User: The target is a DUF6916 domain-containing protein from an unclassified Sphingomonas.

Target sequence: MLDRMLTYEEFEPHVGTDFTVVHAGDTPIILNLLEATALKKFGGEDSRAPFGLLFQSSYQDVIPQQLFTLQHDAMGKLGIFLVPTAQNATGTQYYATFN

Starting antibody Fv, numbered sequentially along each chain: VH: QVQLVQSGAEVKKPGSSVKVSCKASGDSISNYGFSWVRQAPGQGLEWMGGIWLILGLLNYAPKFQDTVTITADKSTNTVYMEMRSLRSEDTAVYYCASRNFLGLPTGSDDPWGQGTLVTVSS VL: QSALTQPASVSGSPGQSITISCTGTSSELGRYNDVSWYQQHPGKAPKLMIFDDSKRPSGVSNRFSGSKSGNTASLTISGLQVEDEADYYCSSFKIIEFYFVFGGGTKLTVL

In silico complex, binder last:
Amino acid sequence: MLDRMLTYEEFEPHVGTDFTVVHAGDTPIILNLLEATALKKFGGEDSRAPFGLLFQSSYQDVIPQQLFTLQHDAMGKLGIFLVPTAQNATGTQYYATFN
Amino acid sequence: QVQLVQSGAEVKKPGSSVKVSCKASGDSISNYGFSWVRQAPGQGLEWMGGIWLILGLLNYAPKFQDTVTITADKSTNTVYMEMRSLRSEDTAVYYCASRNFLGLPTGSDDPWGQGTLVTVSS
Amino acid sequence: QSALTQPASVSGSPGQSITISCTGTSSELGRYNDVSWYQQHPGKAPKLMIFDDSKRPSGVSNRFSGSKSGNTASLTISGLQVEDEADYYCSSFKIIEFYFVFGGGTKLTVL
Repeated sequence: MLDRMLTYEEFEPHVGTDFTVVHAGDTPIILNLLEATALKKFGGEDSRAPFGLLFQSSYQDVIPQQLFTLQHDAMGKLGIFLVPTAQNATGTQYYATFN
Repeated sequence: QVQLVQSGAEVKKPGSSVKVSCKASGDSISNYGFSWVRQAPGQGLEWMGGIWLILGLLNYAPKFQDTVTITADKSTNTVYMEMRSLRSEDTAVYYCASRNFLGLPTGSDDPWGQGTLVTVSS
Repeated sequence: QSALTQPASVSGSPGQSITISCTGTSSELGRYNDVSWYQQHPGKAPKLMIFDDSKRPSGVSNRFSGSKSGNTASLTISGLQVEDEADYYCSSFKIIEFYFVFGGGTKLTVL
């Protein structure tokens, strides 16, 4: 886990890379970071700049929205609240927002 | 299942405002995205804007961003759309619709409210 | 104005198959945009028939199918029935911008 608040600039270099879901089951679940996107600001100037993360999974089953524990080679272990938002032939897509 | 019930029809004068409510039952509004869509007589569907509380998302179509405000009240499980500076061409049926079908194949429904007729005339 | 283009009307006879097209730009119908189709009978709210380009909600007949290829989405209704006579709208959703757009609508007449 990082000691500081996560930012758009920390994720943007890792677009296209894989994050592994940490879970008790035997099936590997990989989330590829498809896009990191700056969002419109709804709070004051002293809040974190908002951004969104779009993940593509290769796992066809829909995992309900919850806090996922993810492992990444460069960023380490992260807790990210993910919402399933679409499903395609590759698998289910998930979206996270940081405000 | 989420069910959506909208407030009743309204008759308004040009220049006034209207606030339409959309009360959800069956689950928390925080878990779903909601859209407001209008349909003028004999015309097609026109997206006005939407809100998705758990993701912190709120946006409007450019045509409506200066006159429409979308809000939500978790305590009454209700989503609102307020339109200001009404004109006769704003006469339409206004629908709320939930967005729980955004990529969820199982249990996916897209309930719409029954619609609220807003008539703007002098 | 609608950003998605649909034919104003289509017609077919009972038992036939018909297809309604929905055409837009790559920003509207690209890889990350989810297409839905809605059926609307007169005086009623729209009903979701297809989501995520090709998925059917529970309770929607398998006579309805959706597809997307390039910048064109299609709704196909097989075994056409009189009760399928309605207006049909495509829509595109882009989660990254939290934005929807509807097509202009297509009136389906069953003769």

Advisor: All the structures and binding outcomes here are computed predictions, not measurements.

User: VH Leu104 rests against the target's Val62, and VL Ile96 against its Glu35 and Leu54. What does VH L104M/VL I96F do?

Advisor: It brings a large predicted loss, with no reliable binding arrangement. Both replacements stay hydrophobic, so shape may matter, but either could be responsible.

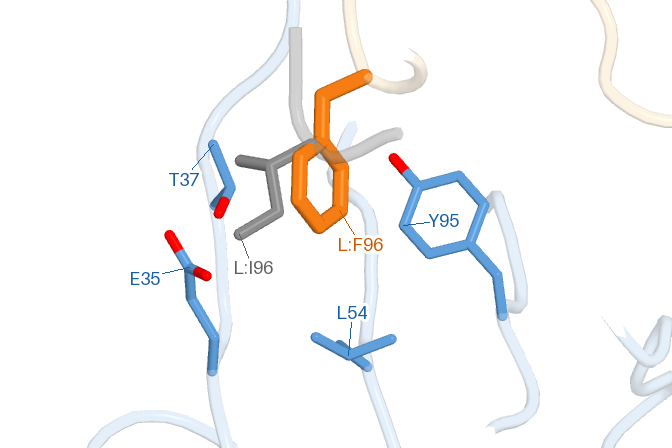
VL I96F near target Glu35, Thr37, Leu54 and Tyr95, with old side chains gray, new ones orange and target residues blue. Each close-up shows one of several predicted models, with close polar atoms joined by dashes; some don't hold up in repeat predictions, and the text doesn't count them.

User: VH Gly103 grazes target Gln87, and VL Tyr32 lies against target Leu34 and Leu54. What about VH G103R/VL Y32H?

Advisor: This mutant is expected to be a far weaker binder, and its position on the target is uncertain. Arginine might crowd the loop where glycine fits, though the pair doesn't separate the two effects.

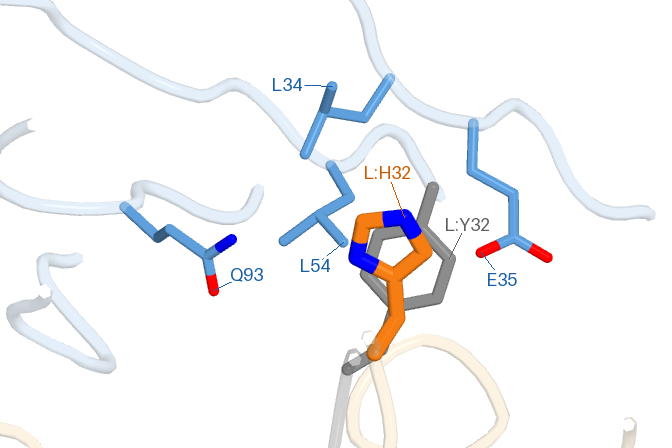
VL Y32H near target Leu34, Glu35, Leu54 and Gln93.

User: And VL Y32H/D34Y? Asp34 only skims the target's Thr85 and Ala86.

Advisor: That is a predicted gain, and it becomes the baseline. His32 keeps both leucine contacts, while Tyr34 reaches target Ala86, Asn88 and Gln93, hydrogen bonding to the last two. The VL Ile96 backbone also gains a bond to target Tyr95, though VH Leu102 leaves target Thr85. Tyrosine's reach and polar tip probably help. Histidine can evidently be accommodated, which casts suspicion on G103R in the previous mutant.

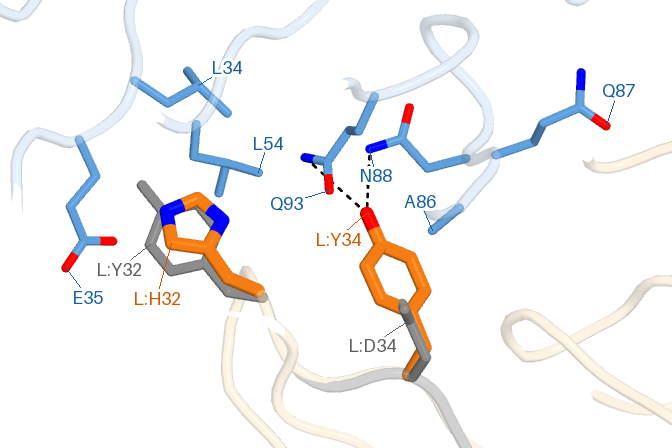
VL Y32H/D34Y near target Leu34, Leu54, Ala86, Asn88 and Gln93.

User: VH Asn31 hydrogen bonds to target Gln65, and VH Phe101 sits on target Thr85. How does VH N31R/F101I fare?

Advisor: It is expected to reduce affinity sharply. Neither new residue holds a lasting contact, and VH Trp52 loses target Val83. Arginine may be too long for the polar contact, and isoleucine may lack the ring's reach.

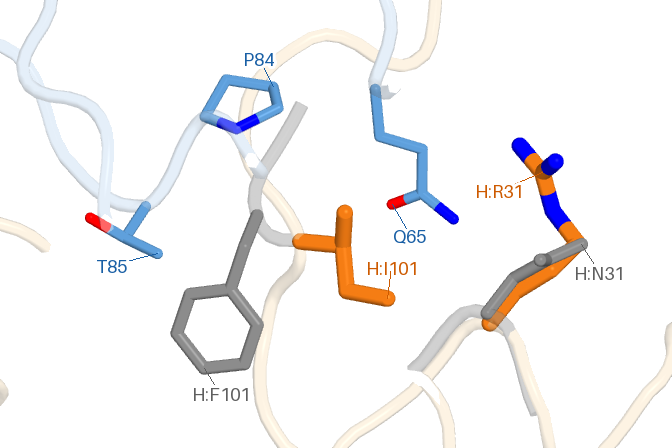
VH N31R/F101I near target Gln65, Pro84 and Thr85.

User: VL Asp52 touches target Ala86 and hydrogen bonds to the backbone of Gln87, which VL Lys55 also contacts. What happens with VL D52I/K55M?

Advisor: The pair is predicted to be very damaging, leaving no dependable model of the complex. Isoleucine's side chain cannot accept that hydrogen bond, and two greasy residues probably suit this polar spot poorly.

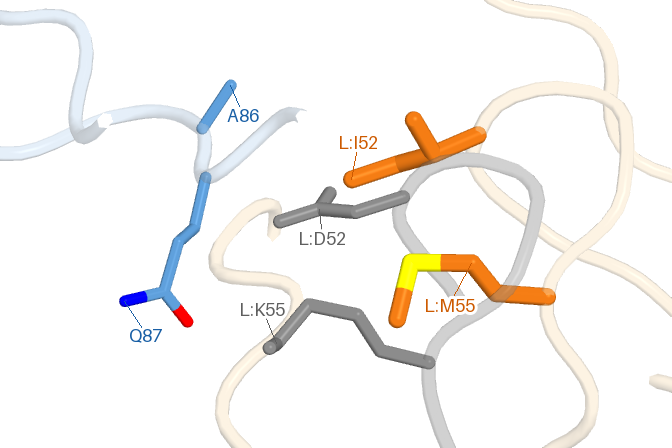
VL D52I/K55M near target Ala86 and Gln87.

User: What about VH N31Y/VL Y34I, replacing the hydrogen bond partners of target Gln65, Asn88 and Gln93?

Advisor: A large loss is predicted. Tyr31 only brushes Gln65, and Ile34 keeps just target Ala86. VL His32 trades target Leu54 for a bond to Glu35. The missing bonds at both mutated sites are a plausible cause.

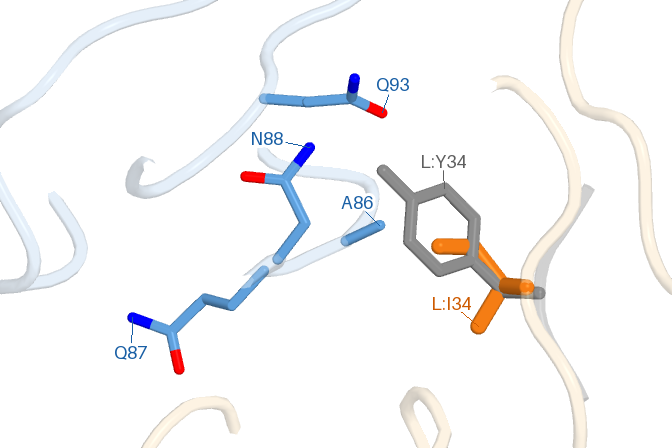
VL Y34I near target Ala86, Gln87, Asn88 and Gln93.

User: VH Leu102 now leans on target Pro84. Suppose it changes along with that same tyrosine, in VH L102F/VL Y34L?

Advisor: The result is expected to be a weaker binder. Phe102 makes only glancing contact with target Val62, Pro84 and Gln87, and Leu34 retains Ala86 alone. Like isoleucine, leucine cannot hydrogen bond to Asn88 or Gln93, which suggests that hydrophobicity alone is insufficient here.

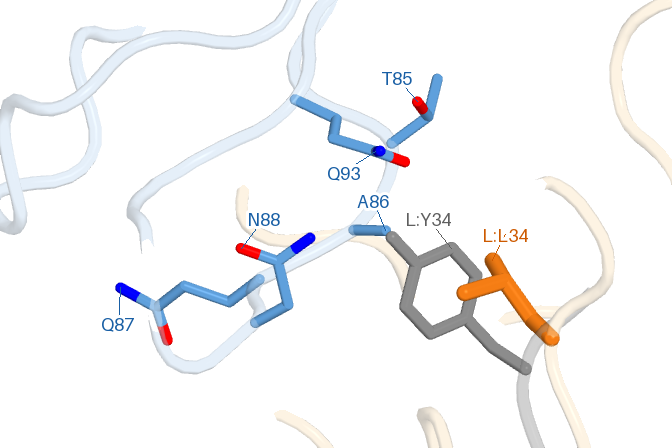
VL Y34L near target Ala86, Asn88 and Gln93.

User: VL Lys94 has no stable target contact. VL Ile96 now meets target Glu35 and Thr37, with its backbone bonded to Tyr95. What does VL K94N/I96L give?

Advisor: It is expected to enhance affinity, so both mutations join the baseline. Asn94 makes no lasting contact either. Leu96 keeps Glu35 and the backbone bond, and swaps Thr37 for target Leu54. VL Ile95 also reaches Leu54, while VH Ile54 gains target Gln65 and VH Phe101 gains target Val83. In exchange, VH Trp52 loses Val83 and VL His32 leaves both target leucines. Leucine's branching may fit better, but an indirect effect of Asn94 is also possible.

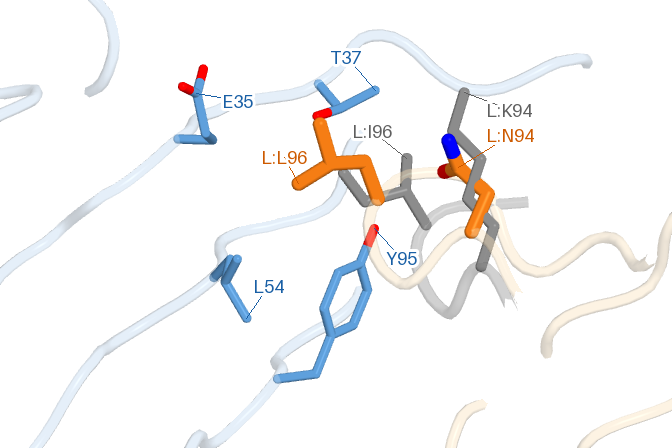
VL K94N/I96L near target Glu35, Thr37, Leu54 and Tyr95.

User: VH Leu55 nestles against target Val83, Tyr95 and Thr97, with a backbone bond to Thr97, and VH Leu102 still touches Pro84. What about VH L55A/L102F?

Advisor: The prediction is a heavy loss, with no trustworthy placement of the antibody. Alanine could keep a backbone bond but would cover much less of those strands. That may be the problem, though Phe102 could contribute.

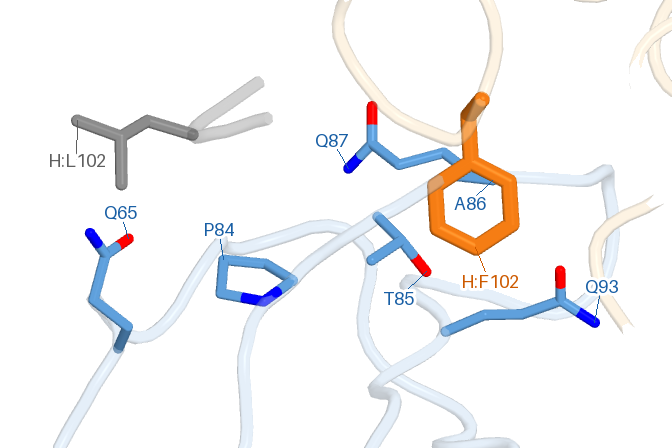
VH L102F, overlaid on the baseline complex, near target Gln65, Pro84, Thr85 and Gln87.

User: VL Glu97 contacts target Thr37, and VL Phe98 contacts target Tyr95. How does VL E97S/F98Q compare?

Advisor: It is predicted to be damaging. Ser97 loses steady contact, while Gln98 still touches Tyr95. Elsewhere, VH Gln65 bonds to target Lys40 and VL Ile95 reaches target Gln93, but VH Leu57 loses target Thr97 and VH Phe101 loses Val83. Serine may be too short, and an amide may replace the aromatic ring poorly.

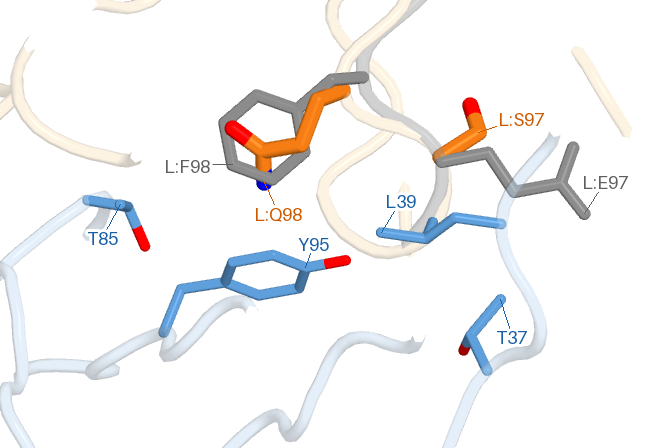
VL E97S/F98Q near target Thr37, Leu39 and Tyr95.

User: VL Ile95 sits against target Leu54 and Thr85. What if it changes together with the leucine on target Val83, Tyr95 and Thr97, as VH L55R/VL I95L?

Advisor: Affinity is expected to fall steeply, and no convincing complex emerges. Arginine would put a charge on a largely nonpolar patch. Together with the alanine mutant, this hints that VH 55 needs hydrophobic bulk, although I95L may also hurt.

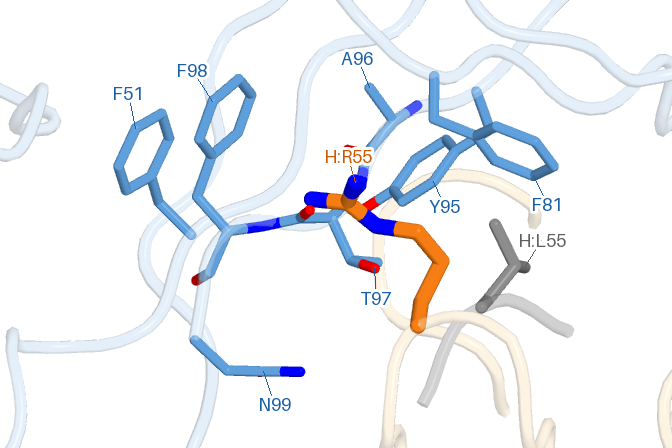
VH L55R, overlaid on the baseline complex, near target Phe81, Tyr95, Thr97 and Asn99.

User: VL His32 now touches and hydrogen bonds to target Glu35, and VL Leu96 contacts Glu35, Leu54 and the target's Tyr95. What does VL H32R/L96W do?

Advisor: It is expected to be a much weaker binder, with no well-defined binding mode. Arginine could in principle pair with glutamate, but both replacements are bigger. The earlier phenylalanine mutant at VL 96 also fared badly, so space there may be limited.

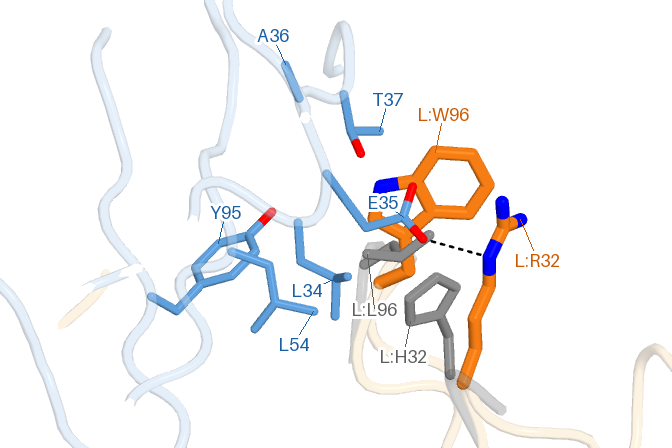
VL H32R/L96W near target Leu34, Glu35, Leu54 and Tyr95.

User: VL Lys55 now hydrogen bonds to target Gln87, and VL Glu97 touches Thr37. And VL K55Y/E97P?

Advisor: This gives a large predicted loss. Tyr55 touches Gln87 without the bond, and Pro97 has no persistent contact. VH shifts too: Asn31 and Trp52 gain contacts, while Ile54, Tyr60 and Phe101 lose hold of target Gln65, Phe42 and Val83, respectively. The lost bond may matter, and proline may distort its loop.

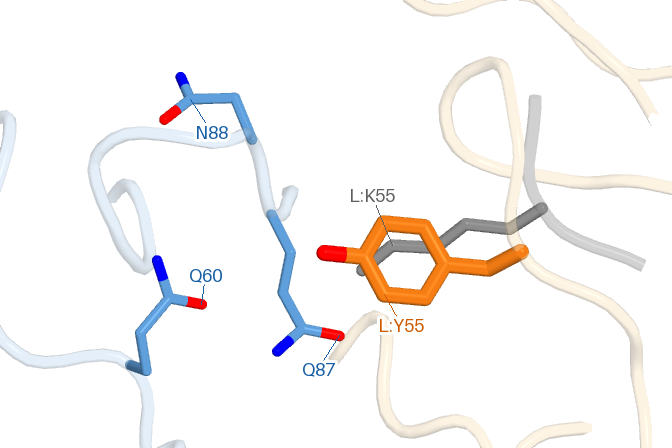
VL K55Y near target Gln60, Gln87 and Asn88.

User: What about VL D52G/F98S? Asp52 bonds to the backbone of target Gln87, and Phe98 lies against target Tyr95.

Advisor: The combination is predicted to be severely damaging, and how it would sit is unclear. It removes a hydrogen bond acceptor and an aromatic ring, and either could plausibly account for the result.

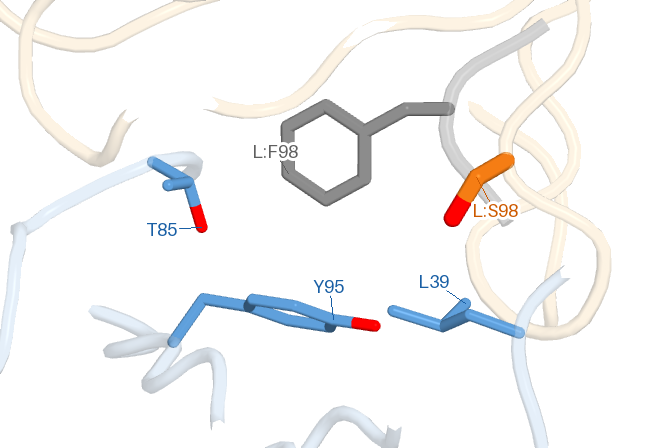
VL F98S, overlaid on the baseline complex, near target Leu39, Thr85 and Tyr95.

User: VH Ile54 touches target Gln65, Phe81 and Val83, while VL Leu96 meets Glu35, Leu54 and Tyr95. How does VH I54Y/VL L96T fare?

Advisor: It is expected to reduce affinity greatly. Tyr54 keeps only Val83, which VH Phe101 loses, whereas Thr96 retains leucine's partners and backbone bond. That points toward a poor fit for tyrosine, though the smaller threonine may also bury less surface.

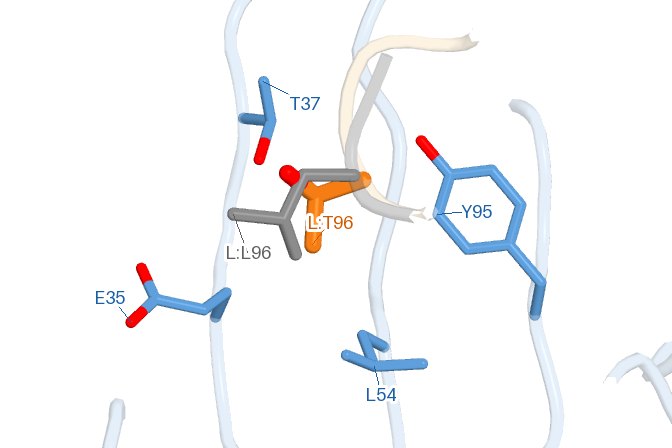
VL L96T near target Glu35, Thr37, Leu54 and Tyr95.

User: VH Asn100 makes no consistent target contact, and VH Leu102 rests on Pro84. What does VH N100G/L102F do?

Advisor: A loss is predicted. Gly100 stays out of contact, Phe102 moves to target Gln65 and Val83, and VH Tyr60 loses target Phe42. The contacts don't clearly explain the result. Every mutant carrying L102F ranks below its baseline, but it never appears alone.

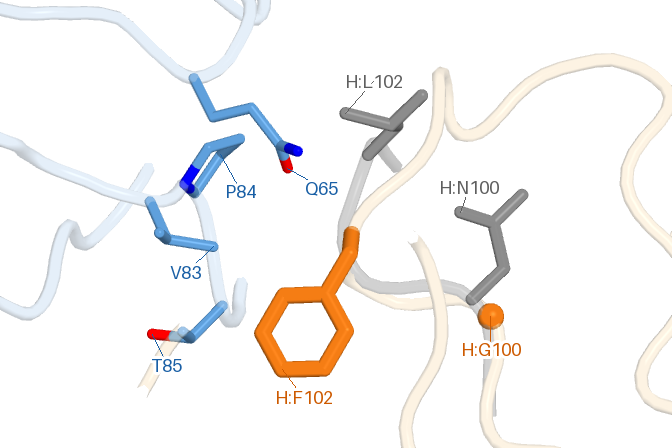
VH N100G/L102F near target Gln65, Val83, Pro84 and Thr85.

User: Which design is best overall?

Advisor: The one carrying VL Y32H/D34Y/K94N/I96L, with VH unchanged. It is expected to be a much stronger binder than the start, although its modelled interface is only moderately confident.

Its sequence: VH: QVQLVQSGAEVKKPGSSVKVSCKASGDSISNYGFSWVRQAPGQGLEWMGGIWLILGLLNYAPKFQDTVTITADKSTNTVYMEMRSLRSEDTAVYYCASRNFLGLPTGSDDPWGQGTLVTVSS VL: QSALTQPASVSGSPGQSITISCTGTSSELGRHNYVSWYQQHPGKAPKLMIFDDSKRPSGVSNRFSGSKSGNTASLTISGLQVEDEADYYCSSFNILEFYFVFGGGTKLTVL

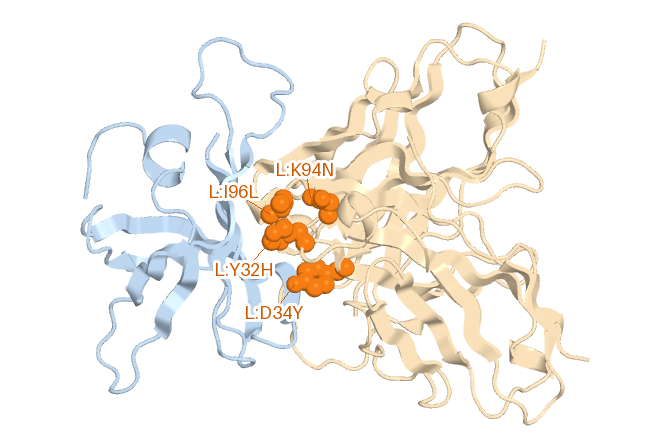
The final complex, with the target pale blue, the binder pale orange and the side chains that differ from the start as orange spheres.

User: So what does this target want from a binder?

Advisor: The predictions favor hydrophobic cover across its strands, with hydrogen bonds alongside. Since the mutations come in pairs, each position's preference is an inference.

In VH, they favor aliphatic residues at 54 and 55 over target Phe81, Val83, Tyr95 and Thr97, an aromatic at 101 on Val83 and Thr85, and leucine at 102 on Pro84. VH Leu58 and Tyr60 cover target Phe42, though neither is varied.

In VL, they favor isoleucine at 95 and leucine at 96 against target Leu54, glutamate at 97 by Thr37, and an aromatic at 98 on the target's Tyr95. The preferred polar partners are VL Tyr34 for target Asn88 and Gln93, VL Asp52 and Lys55 for target Gln87, and VL His32 for target Glu35.

They disfavor large rings at VL 96 or VH 54, a tiny or charged residue at VH 55, and side chains that give up the hydrogen bonds to target Gln87, Asn88 and Gln93.